Researcher: The target is the TnpV protein from Selenomonas, possibly just one domain of it: MTEEEILHSHFGEWGSMRRDYLRRTQPEEWARMVREGIAEQYLRDYDDVVYDQFVQMTEEACRRDGVTEELKKRDVMKWIRAYNSVLAEVREILRYEVMPPIEEASM

The starting binder is a nanobody: QVQLVESGGGLVQAGGSLRLSCAASGRTFSIGAMGWFRQAPGKEREFVAAINLSDGSTYYADSVKGRFTISRDNAKNTVYLQMNSLKPEDTAVYYCAASLVGRYPERVAVYNYWGQGTQVTVSS

Predicted complex (target, then binder):
Amino acid sequence: MTEEEILHSHFGEWGSMRRDYLRRTQPEEWARMVREGIAEQYLRDYDDVVYDQFVQMTEEACRRDGVTEELKKRDVMKWIRAYNSVLAEVREILRYEVMPPIEEASM
Amino acid sequence: QVQLVESGGGLVQAGGSLRLSCAASGRTFSIGAMGWFRQAPGKEREFVAAINLSDGSTYYADSVKGRFTISRDNAKNTVYLQMNSLKPEDTAVYYCAASLVGRYPERVAVYNYWGQGTQVTVSS
């Protein structure tokens, strides 16, 4: 795919985030991956892996925090707030994995 | 909060051997890749070797084939680089790296996590 095609393609939440991160932080290496035709498959694989992690982590955090169908029936507003809190927590953790901060050189 | 910690670097005479270790913590890697890159002063970071964590396939830069061997200890979440027949040209900081994706392990951009590096110096 050309770079323009990749920029207008859908790679899921995590694949798109990784694409934008690589374009920003490692533009020469990104250009090499695009030129060699490997960028698309890499981003699709990346999204698949991170999406699976997102699902697993969300299920575990819901179990940990009691975000269940029983709670939803008993108090739907409490359920919505708790579920949104779980999603925000999990997304924050995975955002740092997908787009790690660029470390500044000491001094 | 994944950490990669390299060890085993040092000073060695040409023709000698060193074994580098990279211990990963904070996450168990059952898929993806772990590998080694090196960087000499004034040069770009270059691929040395990698191992696919799903199937154990190994990959080497042409410049180290036959002299370096990458392996892993599944029980310890640790990857090793055995470096034999060392040459002055192998002098560099060696970085351990890990990727969530096992495809294209020779590409520096694929790697999510990096160690701080260990110096290897090979004297004539």

How does it sit?

Modeller: Mainly with CDR3 against the target's helices. Numbering each chain sequentially, binder L100, V101, Y104 and V110 cover a patch formed by target I38, Y42, D45 and Y46. Binder R103 and R107 form salt bridges with target D45 and E36, and R27 in CDR1 forms one with target E97. All structures and outcomes here are computed predictions, unconfirmed by experiment.

Researcher: What does A109V/V110F do in CDR3?

Modeller: It ranks far lower than the starting design, which stays the parent. Originally, binder A109 makes a backbone hydrogen bond to target R18, and V110 rests on target Y42. The variant cannot be placed reliably, so crowding by the larger side chains is only a guess.

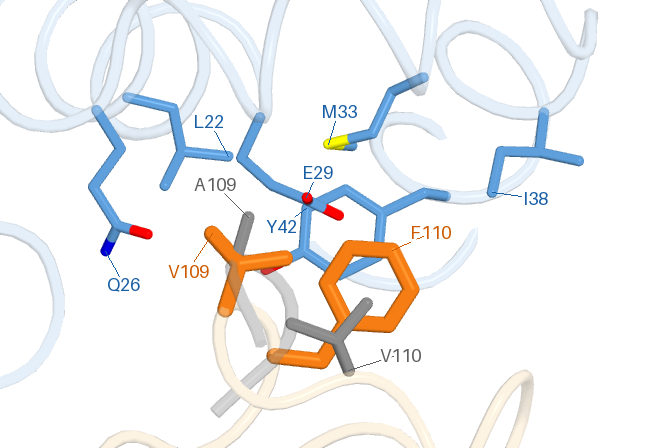
A109V/V110F near target L22, M33 and Y42, with old side chains gray, new ones orange and target residues blue. In every panel, a dashed line is a polar contact in that particular model; only those that persist from model to model count as bonds in the text.

Researcher: And V101L/V110I?

Modeller: That is predicted to bind more weakly. Binder I110 still meets target Y42, but L101 loses target Y46 while keeping Y42 and D45. Valine's compact shape may fit this surface better, though either mutation could be responsible.

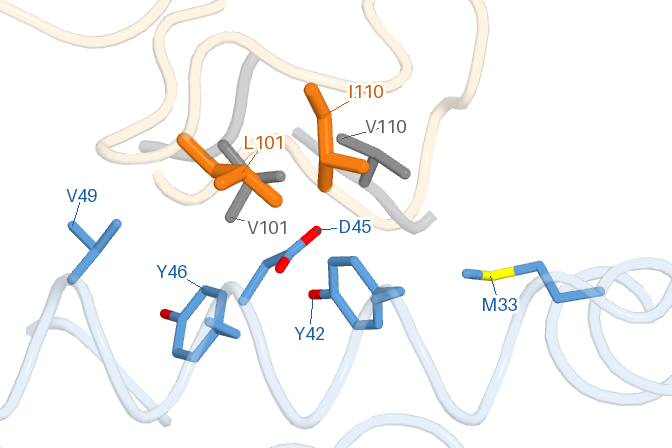
V101L/V110I beside target Y42, D45 and Y46.

Researcher: What about R107Y/V108L?

Modeller: It ranks higher and becomes the parent. Binder Y107 replaces the salt bridge to target E36 with a hydrogen bond and lies against target R32, E36 and I38. A ring with a polar tip plausibly suits this partly charged, partly hydrophobic surface. Binder L108 keeps valine's contact with target E29, and A109 gains target L22. The two mutations' contributions cannot be separated.

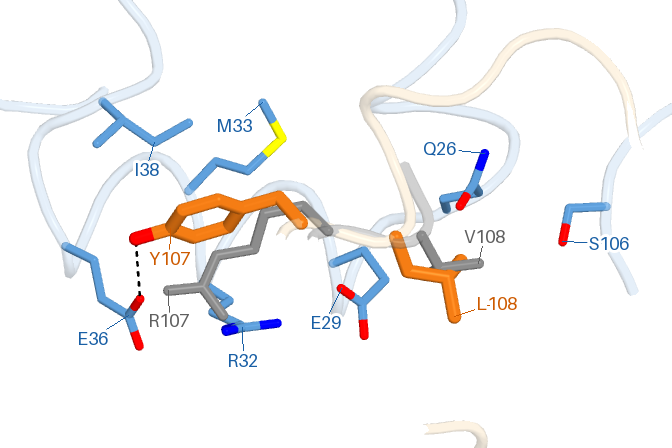
R107Y/V108L with target E29, R32, E36 and I38.

Researcher: How does R27K/A109L fare?

Modeller: Predicted binding is weaker. Binder L109 reaches target L22, E29, W30 and M33, but the backbone hydrogen bond to target R18 disappears. In CDR1, K27 loses arginine's salt bridge to target E97 and only grazes target Q53. The added packing apparently fails to repay those polar losses.

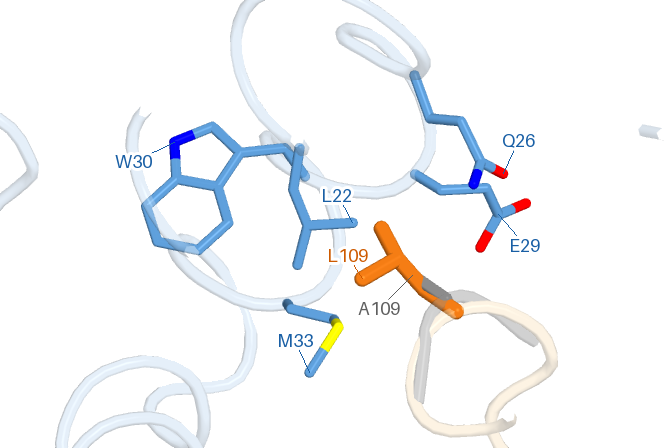
A109L among target L22, E29, W30 and M33.

Researcher: What happens with Y107S/V110Y?

Modeller: It ranks far lower, with no dependable docking arrangement. Serine removes the ring that covers target R32, E36 and I38, while tyrosine adds bulk where valine meets target Y42. Either could disrupt the fit.

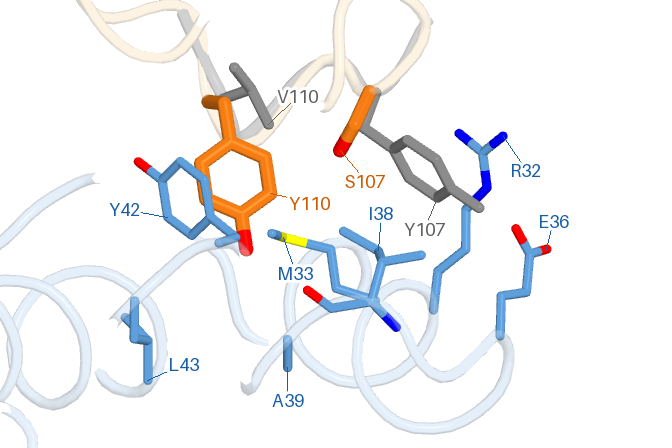
Y107S/V110Y overlaid on the parent's pose, near target E36, I38 and Y42.

Researcher: And Y107N/V110F?

Modeller: This is predicted to bind far more weakly. It likewise puts a small polar residue at binder position 107 and a ring at 110. Its placement is too uncertain for contacts to explain the result.

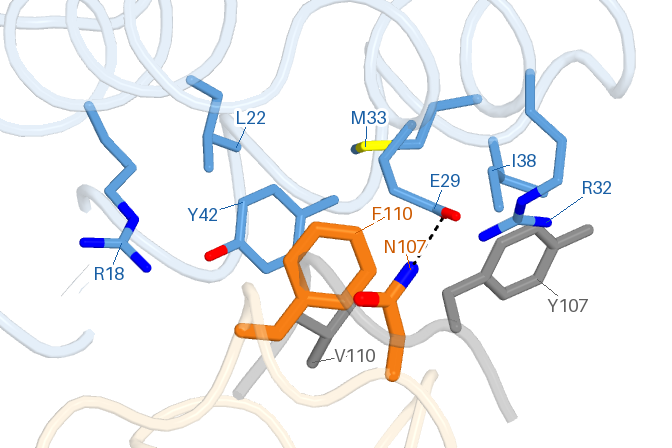
Y107N/V110F with target R32, M33, I38 and Y42.

Researcher: What about R103Y/V110F?

Modeller: It ranks far below the parent. Binder F110 touches target M33 and I38 as well as Y42, but binder Y104 loses target Q41 and Y42, suggesting that the new ring displaces it. Binder Y103 also gives up arginine's salt bridge, merely resting against target D45.

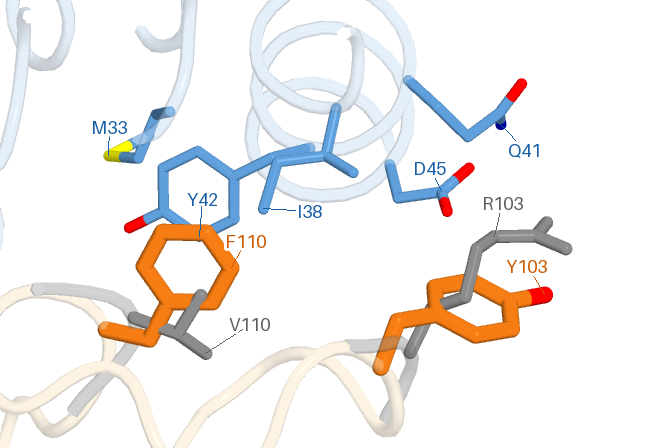
R103Y/V110F beside target M33, I38, Y42 and D45.

Researcher: What does I31W/L100M do across CDR1 and CDR3?

Modeller: The ranking is essentially unchanged, so the parent stays. Binder M100 keeps target Y46 and adds V49 and V50, while W31 loses isoleucine's contact with target V49 and finds no stable partner. The changes may offset each other, or both may matter little.

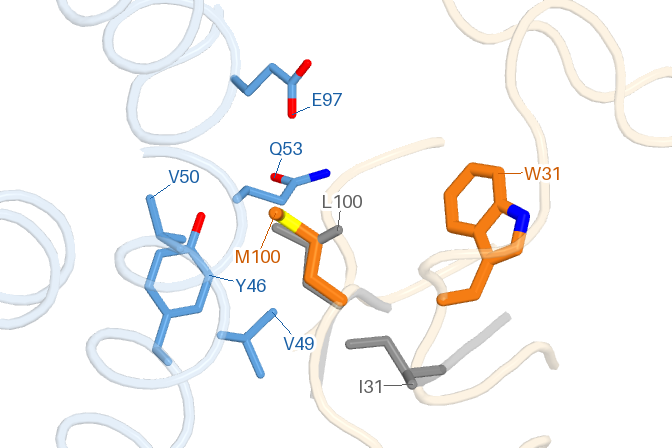
I31W/L100M near target Y46, V49 and V50.

Researcher: And L100I/Y107G?

Modeller: Much weaker binding is predicted. Binder I100 retains target Y46 and adds V49, but G107 gives up all of tyrosine's contacts and only brushes target E29. Binder Y104 also leaves target Q41 and Y42. Glycine may both strip away packing and loosen the loop.

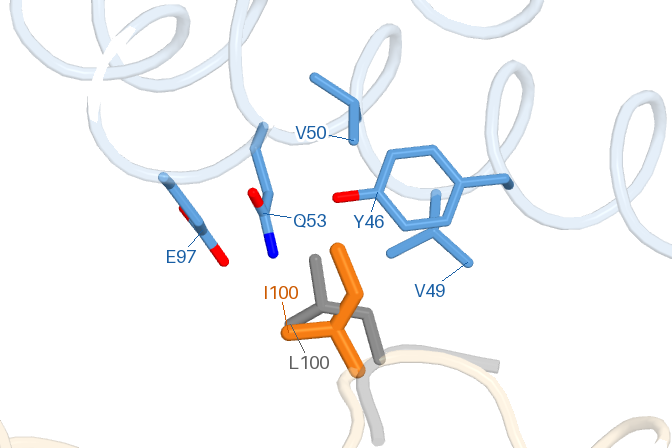
L100I beside target Y46 and V49.

Researcher: How about L100Y/E106P?

Modeller: It ranks lower. Binder Y100 keeps target Y46, adds V49 and V50, and hydrogen-bonds to target E97, while position 106 skims target R32 before and after. However, binder I31 and R103 lose their packing against target V49 and Q41. The larger ring or proline's rigid backbone might shift the loop, but the contacts don't settle it.

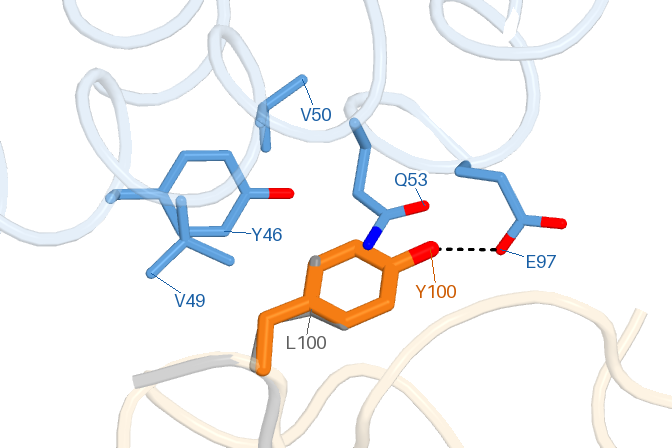
L100Y with target Y46, V49, V50 and E97.

Researcher: What comes of V101F/R103Q?

Modeller: The variant is predicted to bind more weakly. Binder F101 adds target V49 to valine's contacts, but neutral Q103 loses both target Q41 and the salt bridge to D45. Binder L100 and N112 also lose target Y46. Both the missing charge and crowding by phenylalanine are plausible causes.

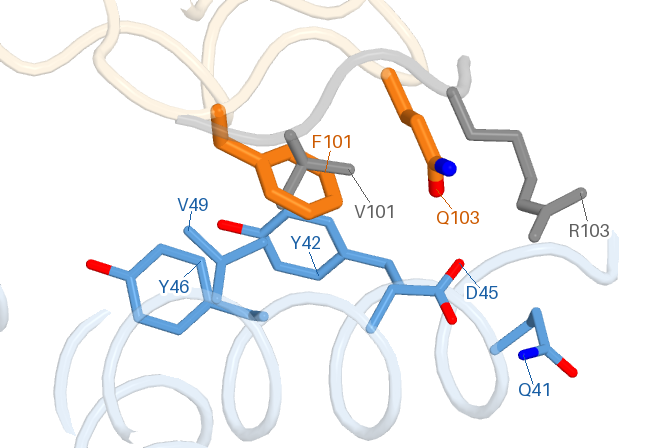
V101F/R103Q near target Q41, D45, Y46 and V49.

Researcher: And V101R/V110L?

Modeller: It ranks far lower and yields no trustworthy pose. In the parent, both valines lie against target Y42. A long, charged arginine may suit that aromatic surface poorly, and leucine again enlarges binder position 110.

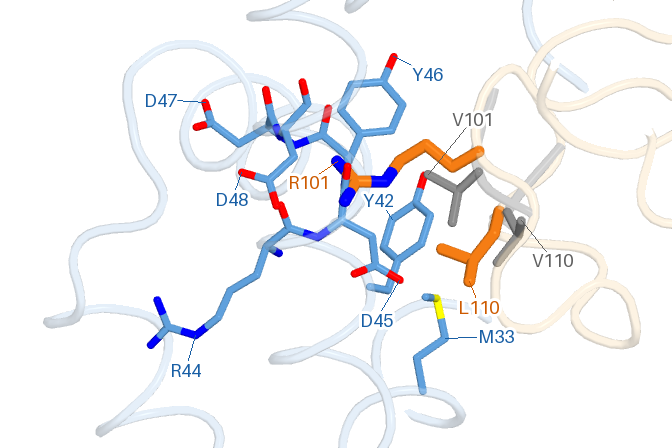
V101R/V110L overlaid on the parent's pose, near target Y42, D45 and Y46.

Researcher: What does Y104R/Y113K do?

Modeller: It is expected to bind far more weakly. Binder Y104 spans target I38, Q41 and Y42, whereas arginine keeps only I38. Binder K113 turns a hydrogen bond with target E97 into a salt bridge, but binder R27 loses its own bridge there, so the new charge may bring little. Binder N112 also loses its hydrogen bond to target Y46.

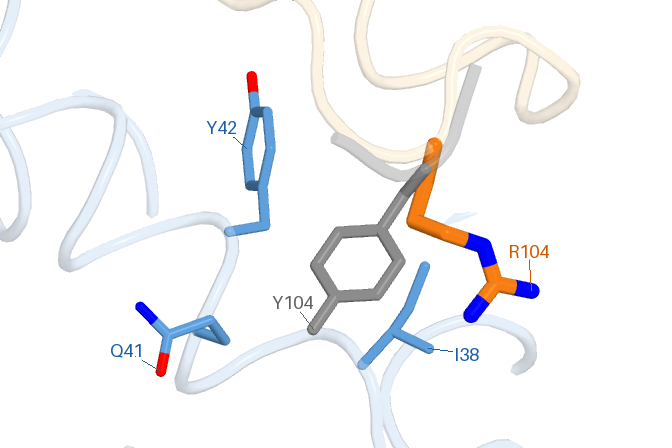
Y104R beside target I38, Q41 and Y42.

Researcher: How does R27Y/Y107I compare?

Modeller: It ranks lower. Binder I107 sits against target M33 and I38 but loses R32 and E36, having no hydroxyl to make the hydrogen bond. Binder Y27 forfeits the salt bridge to target E97 and hardly reaches Q53. Hydrophobic packing alone may be insufficient at 107, though the CDR1 mutation clouds that reading.

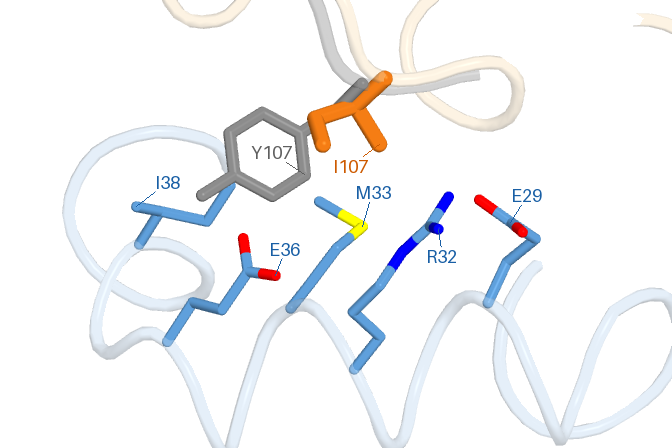
Y107I among target R32, M33, E36 and I38.

Researcher: And Y104K/L108M?

Modeller: Predicted binding is far weaker. Like arginine, binder K104 holds target I38 but loses Q41 and Y42, while M108 keeps only a glancing contact with target E29. The repeated pattern suggests that a flexible, positive side chain cannot replace the ring at 104.

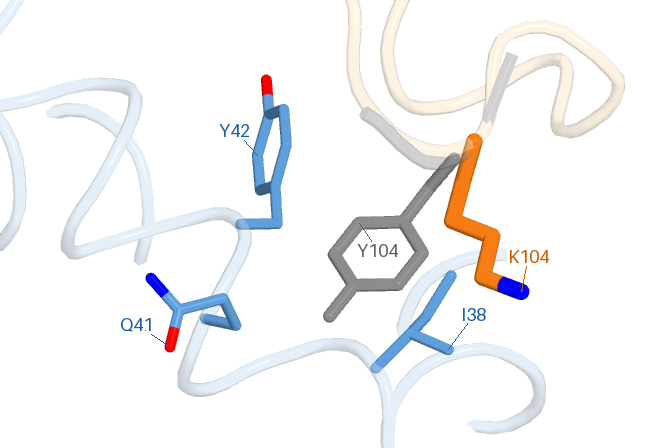
Y104K with target I38, Q41 and Y42.

Researcher: What about S30I/I31L in CDR1?

Modeller: It is predicted to bind more tightly and is carried forward. The mutated residues' own contacts don't explain why: binder I30 just grazes target Q53, where serine had no stable partner, and L31 loses target V49. Nearby, binder F29 and Y113 gain packing against target E97 as R27 loses its salt bridge, so the benefit may come from CDR1 rearranging.

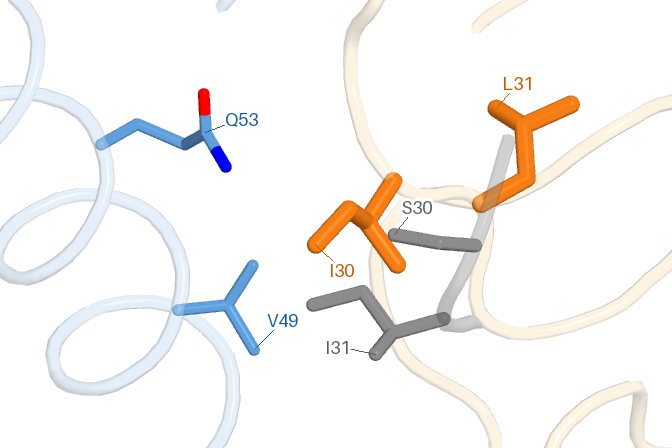
S30I/I31L near target V49 and Q53.

Researcher: Which design is best overall?

Modeller: The one carrying S30I/I31L/R107Y/V108L, which ranks far higher than the start and has a confidently predicted interface: QVQLVESGGGLVQAGGSLRLSCAASGRTFILGAMGWFRQAPGKEREFVAAINLSDGSTYYADSVKGRFTISRDNAKNTVYLQMNSLKPEDTAVYYCAASLVGRYPEYLAVYNYWGQGTQVTVSS

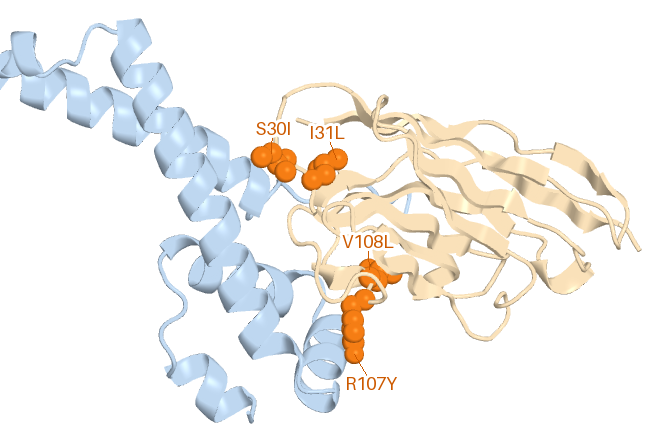
The final complex, with the target pale blue, the binder pale orange and side chains that differ from the start as orange spheres.

Researcher: What does this target want from a binder?

Modeller: The predictions favor a CDR3 fitted closely around target I38, Y42 and Y46. On the binder, that means compact valines at 101 and 110, tyrosine at 104, and a hydrophobic residue such as leucine or methionine at 100. Around these, they favor binder R103 pairing with target D45, Y107 both packing and hydrogen-bonding at target E36, L108 against target E29, and a small A109 keeping its backbone bond to target R18. In CDR1, I30 with L31 is preferred, perhaps because it helps binder F29 reach target E97.

They disfavor enlarging binder position 110, putting a positive charge at 104, removing the ring at 107 and neutralizing 103. Because every variant pairs two mutations, these preferences are inferences. Still, extra contacts from a bigger side chain repeatedly fail to raise the ranking when established ones are lost.